Mutating a minibinder against a DUF302 domain-containing protein

The target is a DUF302 domain-containing protein from Pseudomonadota.

Target sequence: MKMVRVLFAGAVAILWAGAASADVVSAKAKGSYGEVKDSVVLAIQAKGFKIDYTAHIGNMLERTGKDVGSTKRVFGNAEALQFCSAVVSRKMMEDKASNIAYCPYVIALYTLPDDPKTVYVVYRRGLPDVDALLAGIVKEALQ

Starting binder, 72 residues: SSEIEDMLDAVRIVVYERSGMGDDPQFIAFQQQQQQQGGARQAALQELFAKLTPEELLEFYKELLKLKREQA

Computed backbone of the complex, before any changes:
């Protein structure tokens, strides 16, 4: 009885350790940052969403770098577009109130300082229906 | 700026105002610059593009970008 419990606990721990993977979906496009951003904003609007907030992440890192002792420039440009659906997001939260953690939806864009004509468009995976929605927006924006 | 760039700028203004980005300080600065430079042509382009659906604008914007890259 005791030896069987030890083996079972060990097997469970091994299975969980193998599940670490990246939760970020990344696509890239050639073009100026402004042009790719415009295409993403257009695709969000084409789904009937409005952008509730834009986080200016690149500016925040530049403004705060010396306060934390860093001089490395991480981005050329970087922003996160935050939007939600009154219908879809409401239904998710009615089903399970803790789904508030998935609203707003976020699509982020950035460039690296040495390659300003390659724009990365990224989002985190979360709920399957939200993941599919964000994937469709990015596909429509970049194709 | 070229005719293609004028159209790209007009699409951006129409889209950002509709998308909830009208209050973004960077967009407001861009819009003010366009009003000073663009005049009647910009207003006419914006009025024309405002009649398009978001899906039509997206496809048109992609075609404008393709044309711009072909001219470069």

All structures and binding outcomes here are computed predictions, and none has been measured.

1. Is the Y16->L variant worse at binding than the reference, the best design so far and for now the starting binder? Prediction: Yes, worse. Y16, in the binder's first helix, lies against target K37, D38 and V41 and hydrogen-bonds to D38. Leucine keeps no stable contact there, probably because it lacks both the reach of the ring and its hydroxyl. The binder's backbone hydrogen bond from S19 to target I51 also disappears.

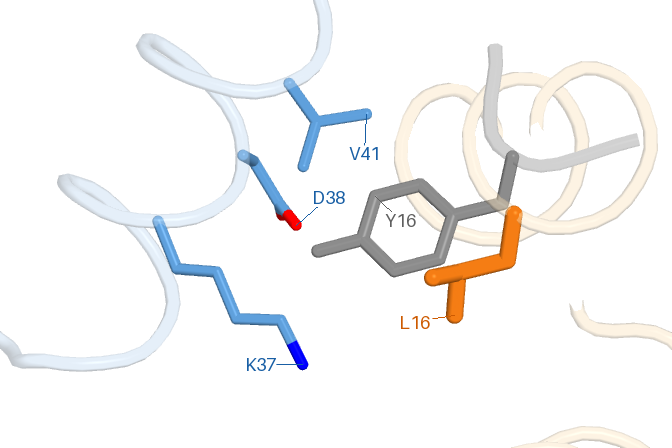
Y16->L beside target K37, D38 and V41, with the old side chain in gray, the new one in orange and target residues in blue. Only one of the repeated predictions is pictured each time, with dashes for its possible hydrogen bonds; the discussion ignores those that don't recur across predictions.

2. What does K68->E do to how well the binder recognises the target? Prediction: Recognition suffers. K68, near the end of the binder's fourth helix, forms a salt bridge with target E35. Glutamate puts a negative charge beside that acid, likely turning attraction into repulsion. The reference keeps its lysine.

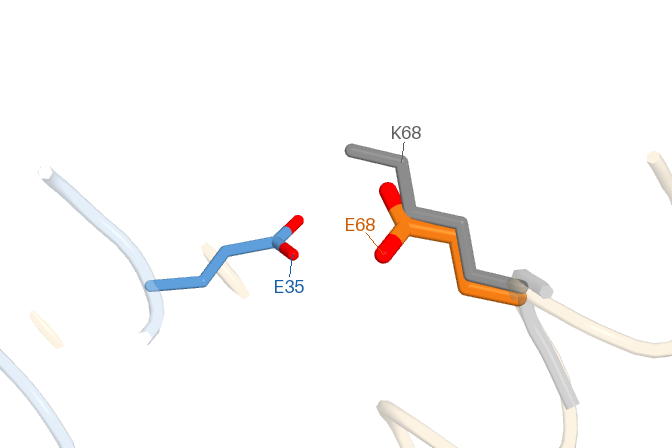
K68->E beside target E35.

3. Is this a worse binder than the reference after Q26->V? Prediction: No, it binds about the same. Q26, in the binder's second helix, rests against H56 on a target strand, and valine does too. That contact does not seem to need a long, polar side chain. A tie leaves the reference unchanged.

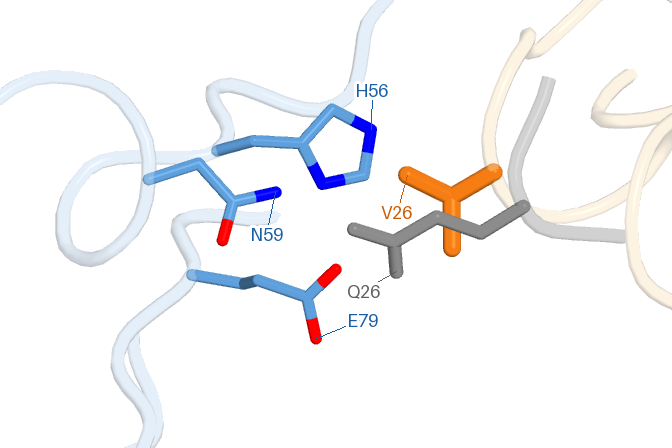
Q26->V with target H56, N59 and E79.

4. Is the D24->L variant worse at binding than the reference? Prediction: Yes, worse. D24, in the loop after the binder's first helix, hydrogen-bonds to target H56 while sitting near the like charge of target E79. With leucine, the binder cannot be placed reliably, so the new contacts are unknown. The aspartate's polar bonding may be worth more than relief from repulsion.

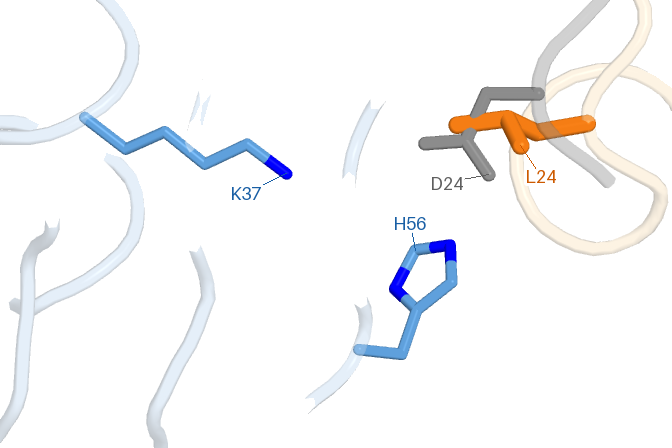
D24->L with target K37 and H56.

5. How does E59->Y affect recognition of the target? Prediction: Recognition looks essentially the same. E59, in the binder's fourth helix, lies close to another acid, target E140. Tyrosine removes that pairing but finds no lasting contact of its own. The repulsion is perhaps mild, as it often is between charges exposed to water.

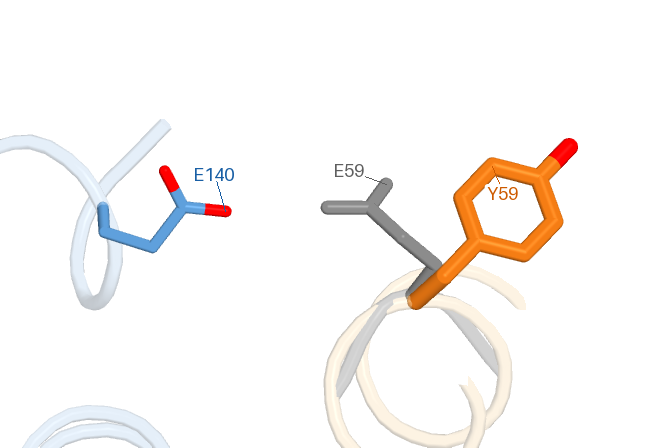
E59->Y near target E140.

6. Does R18->W leave a worse binder than the reference? Prediction: Yes, it binds worse. R18, late in the binder's first helix, hydrogen-bonds through its backbone to target K50. With tryptophan, the backbone bonds to target Q45 instead, while binder Y16 loses target K37 and V41, and binder D24 loses target H56. The bulky ring may shift how this helix sits.

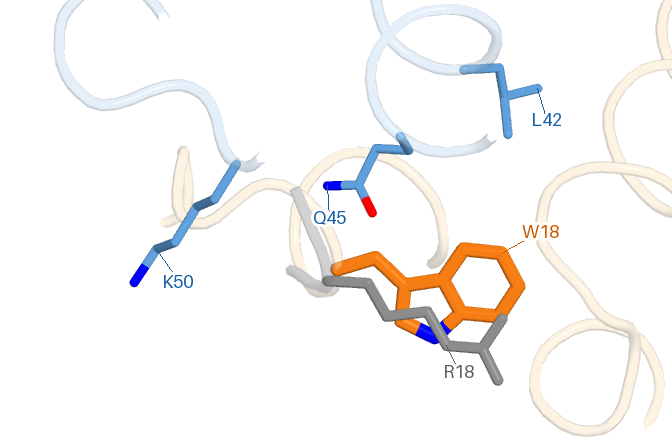
R18->W with target L42, Q45 and K50.

7. Is the Y16->W variant worse at binding than the reference? Prediction: Yes, worse. Tryptophan still touches target K37 and hydrogen-bonds to D38, but loses tyrosine's snug fit against D38 and V41. Taken with the leucine variant, this suggests that shape matters here, and that neither a hydrophobic side chain nor a hydrogen-bonding ring is enough by itself.

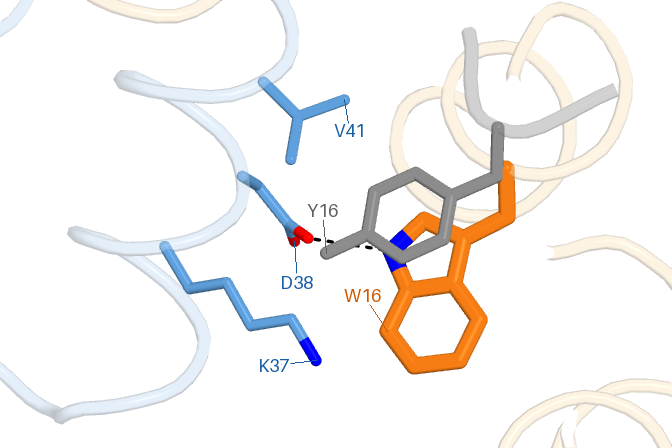
Y16->W beside target K37, D38 and V41.

8. What is the effect of V15->L on recognition? Prediction: Recognition suffers. V15, in the binder's first helix, nestles against V41 and L42 on a target helix. Leucine keeps these and also reaches target D38 and Q45, but neighbouring binder Y16 comes away from target K37 and V41. The larger side chain probably props the helices apart, so touching more residues need not mean fitting better.

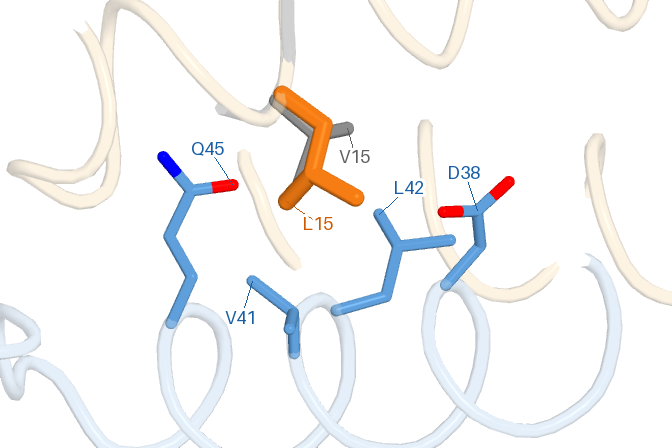
V15->L against target D38, V41, L42 and Q45.

9. Is the binder worse than the reference after R12->Q? Prediction: Yes, it binds far worse. R12, in the binder's first helix, lies along target D38 and forms a salt bridge with it. With glutamine, which is shorter and uncharged, no dependable binding arrangement emerges. The charge pair is likely an anchor for the whole interface.

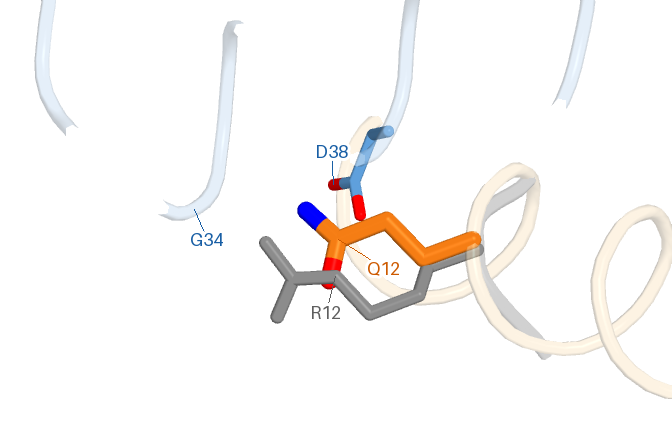
R12->Q near target G34 and D38, with the variant laid onto the earlier design's pose.

10. Is the L65->M variant worse at binding than the reference? Prediction: No, they're comparable. L65, in the binder's fourth helix, leans on target E35, as does methionine. Nearby, binder Y61 trades its hydrogen bond to target D38 for one to the backbone of E35. Either hydrophobic side chain appears adequate, and leucine stays.

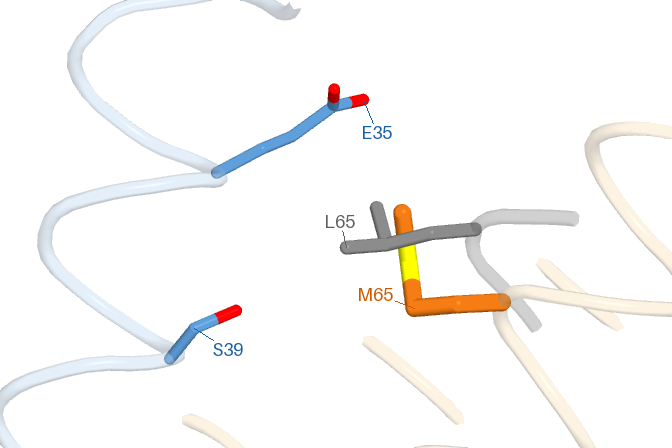
L65->M with target E35 and S39.

11. How does recognition respond to E55->F? Prediction: It looks essentially the same. E55, early in the binder's fourth helix, only grazes target A46. Phenylalanine brushes target A46 and E140 without settling against either. A large hydrophobic ring presumably earns little where so little of it can be buried.

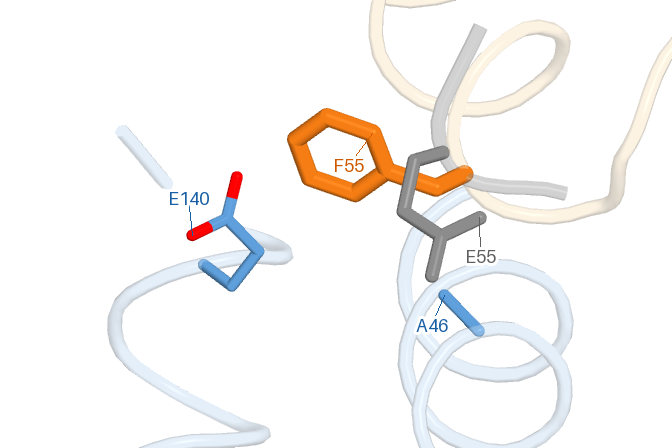
E55->F near target A46 and E140.

12. Does L58->E make a worse binder than the reference? Prediction: Yes, it binds worse. L58, in the binder's fourth helix, fits against target L42, A43 and E140. Glutamate loses A43 and brings its charge close to E140. A new salt bridge from binder R69 to target E35 does not make up the difference. An acid is probably costly both on the hydrophobic patch and beside another acid.

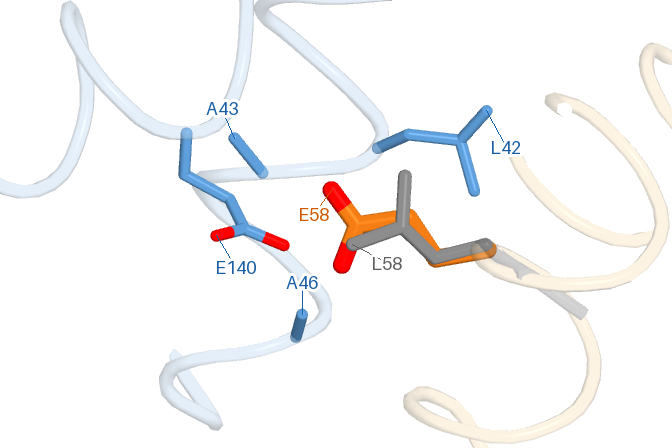
L58->E with target L42, A43, A46 and E140, with the old binder laid onto the new pose.

13. Is the Q26->E variant worse at binding than the reference? Prediction: No, they're comparable. Glutamate keeps glutamine's contact with target H56 and adds a hydrogen bond to target N59, but it also approaches the negative charge of target E79. These effects may cancel, or, as the valine variant suggests, the position may simply matter little.

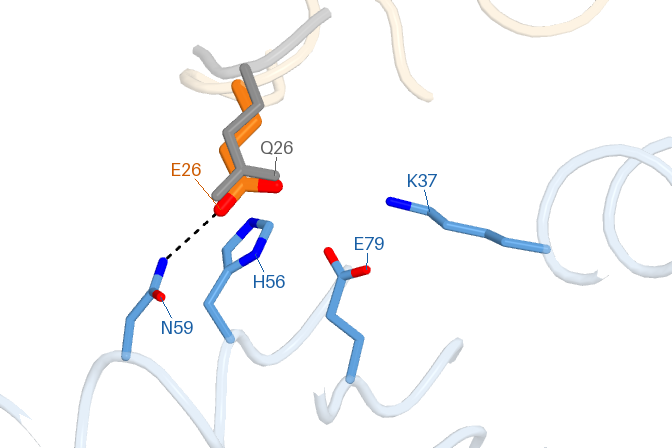
Q26->E with target K37, H56, N59 and E79.

14. What does M21->N do to recognition of the target? Prediction: Recognition suffers. M21 reaches from the loop after the binder's first helix to lie against target V41, I51 and T54. Asparagine gives up this packing for a hydrogen bond to T54. A short polar side chain seems a poor substitute for a flexible hydrophobic one on this largely nonpolar surface.

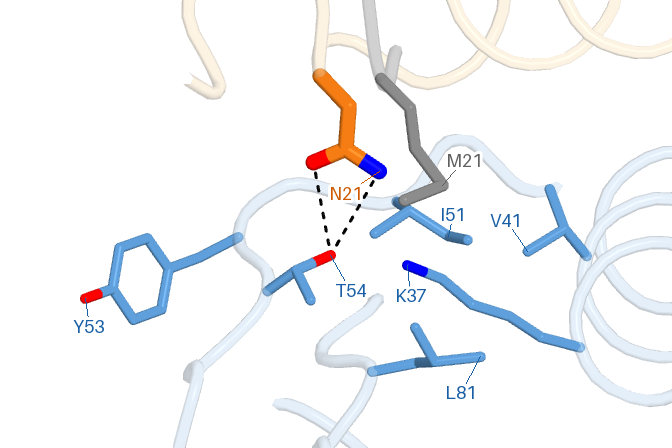
M21->N among target K37, V41, I51, Y53, T54 and L81.

15. After Q26->A, is the binder worse than the reference? Prediction: No, it binds about the same. Alanine no longer holds the contact with target H56, and binder D24 switches from H56 to a salt bridge with target K37. Since valine, glutamate and alanine are all tolerated, the side chain at position 26 probably contributes little.

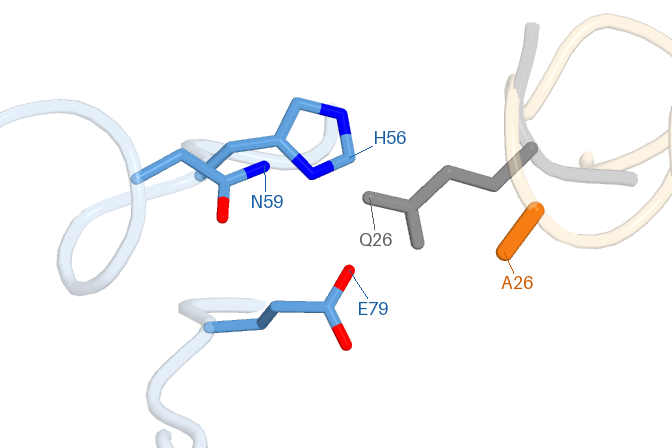
Q26->A with target H56, N59 and E79.

16. Is the R12->E variant worse at binding than the reference? Prediction: Yes, far worse. An acid replaces the arginine that pairs with target D38, and the binder has no trustworthy placement on the target. Repulsion may play a part, but neutral glutamine is also very damaging, so losing the arginine is the likelier common cause.

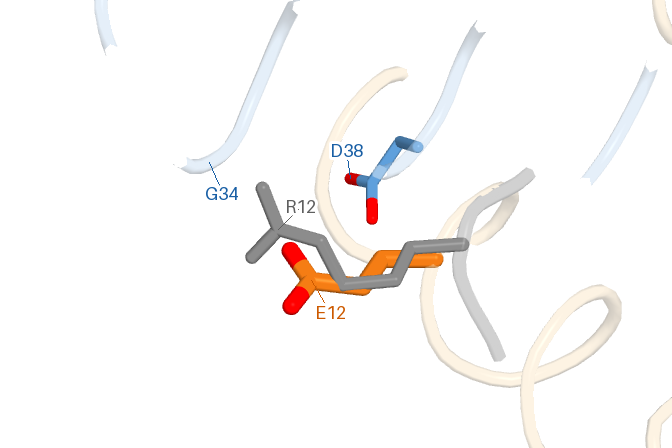
R12->E near target G34 and D38.

17. How does S19->Q change the binder's recognition of the target? Prediction: Recognition improves greatly. S19, at the end of the binder's first helix, meets the target only through a backbone-to-backbone hydrogen bond with I51. Glutamine lies against target Q45, K50 and I51 and hydrogen-bonds to the backbone of F49 and I51. Its longer, polar side chain seems well suited to this loop's available backbone groups. Elsewhere, binder D24 swaps target H56 for a salt bridge with K37, binder P25 meets H56, and binder Y16 loses target K37 and V41. This variant becomes the reference.

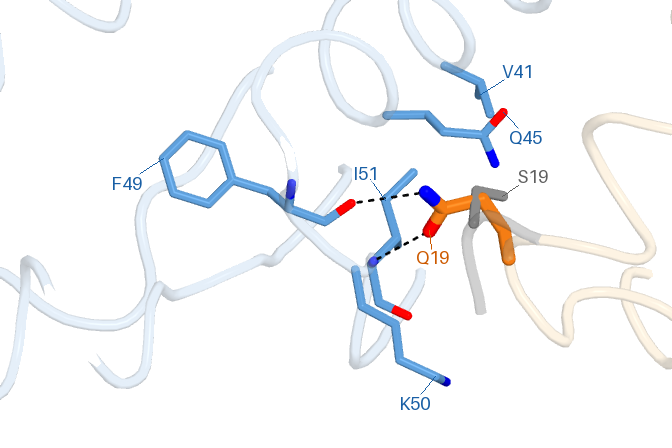
S19->Q with target V41, Q45, F49, K50 and I51.

18. Is the binder worse after V15->A than the reference, which now carries Q19? Prediction: No, it binds better. Alanine keeps valine's contact with target L42 and its backbone hydrogen bond to target Q45, so the local contacts do not explain the gain. Binder K62 does pick up a hydrogen bond to the backbone of target Q143. A smaller side chain may let the helix seat more comfortably, which would fit the predicted loss with leucine in the earlier design. The reference now carries both A15 and Q19.

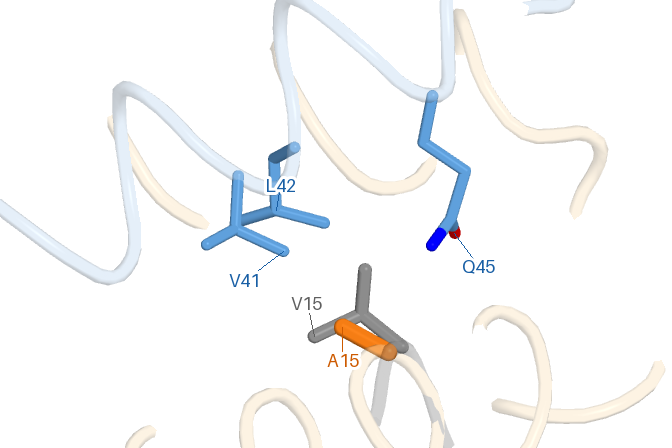
V15->A against target V41, L42 and Q45.

19. Is the Q19->D variant worse at binding than the reference? Prediction: No, they're comparable. Aspartate loses glutamine's hydrogen bond to the backbone of target F49, but keeps the one to I51, still lies against K50 and I51, and bonds to target Q45. Binder G20 adds a backbone hydrogen bond with I51. The loop appears to accept either polar side chain, provided it reaches further than serine. Glutamine stays.

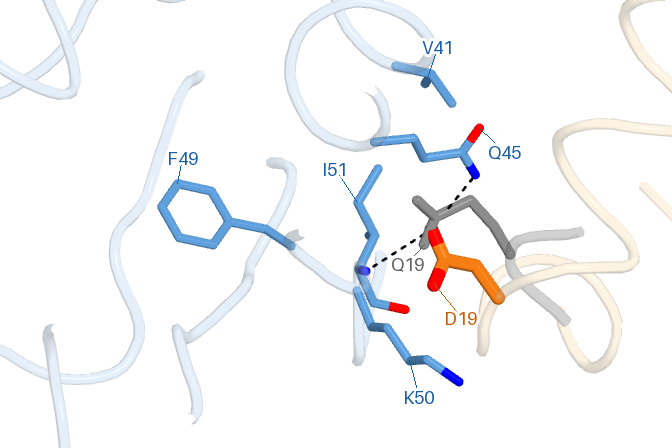
Q19->D with target V41, Q45, F49, K50 and I51.

The best design overall carries V15->A + S19->Q. It is predicted to bind far better than the starting binder, and its interface is modelled with confidence.

Final binder: SSEIEDMLDAVRIVAYERQGMGDDPQFIAFQQQQQQQGGARQAALQELFAKLTPEELLEFYKELLKLKREQA

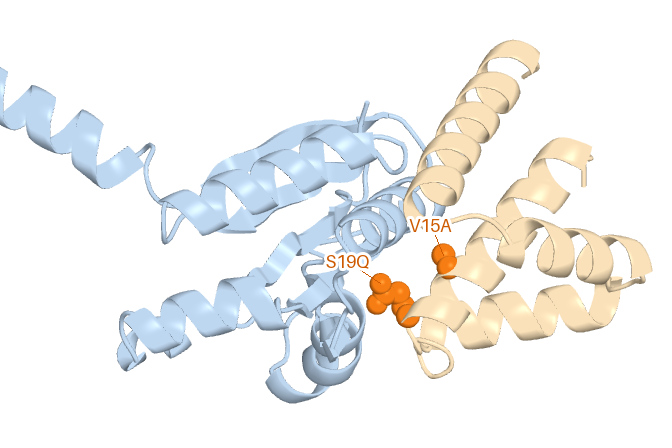
The whole final complex, with the target in pale blue, the binder in pale orange and the side chains that differ from the start as orange spheres.

The predictions favor a binder that meets the acids on the target's helix with positive charges: above all R12 against target D38, and also K68 against target E35. They favor hydrophobic side chains beside these, with binder L58 on target L42 and A43 and binder M21 on target V41 and I51. Binder position 15, facing target L42, does best small, and position 19 does best with a polar side chain that can hydrogen-bond to the target loop around I51, glutamine and aspartate serving about equally. Binder Y61 and K62 also form hydrogen bonds in the final model, to target D38 and E140 respectively, but no variant tests their worth.

The predictions argue against replacing binder R12 with a neutral or acidic residue, placing acids at 58 or 68, making 21 short and polar, putting leucine at 24, or adding bulk at 15 or 18. Tyrosine is favored over leucine and tryptophan at 16 in the starting binder, although it makes no steady contact in the final model. Binder positions 26, 55, 59 and 65 tolerate the mutations tried, with no predicted gain.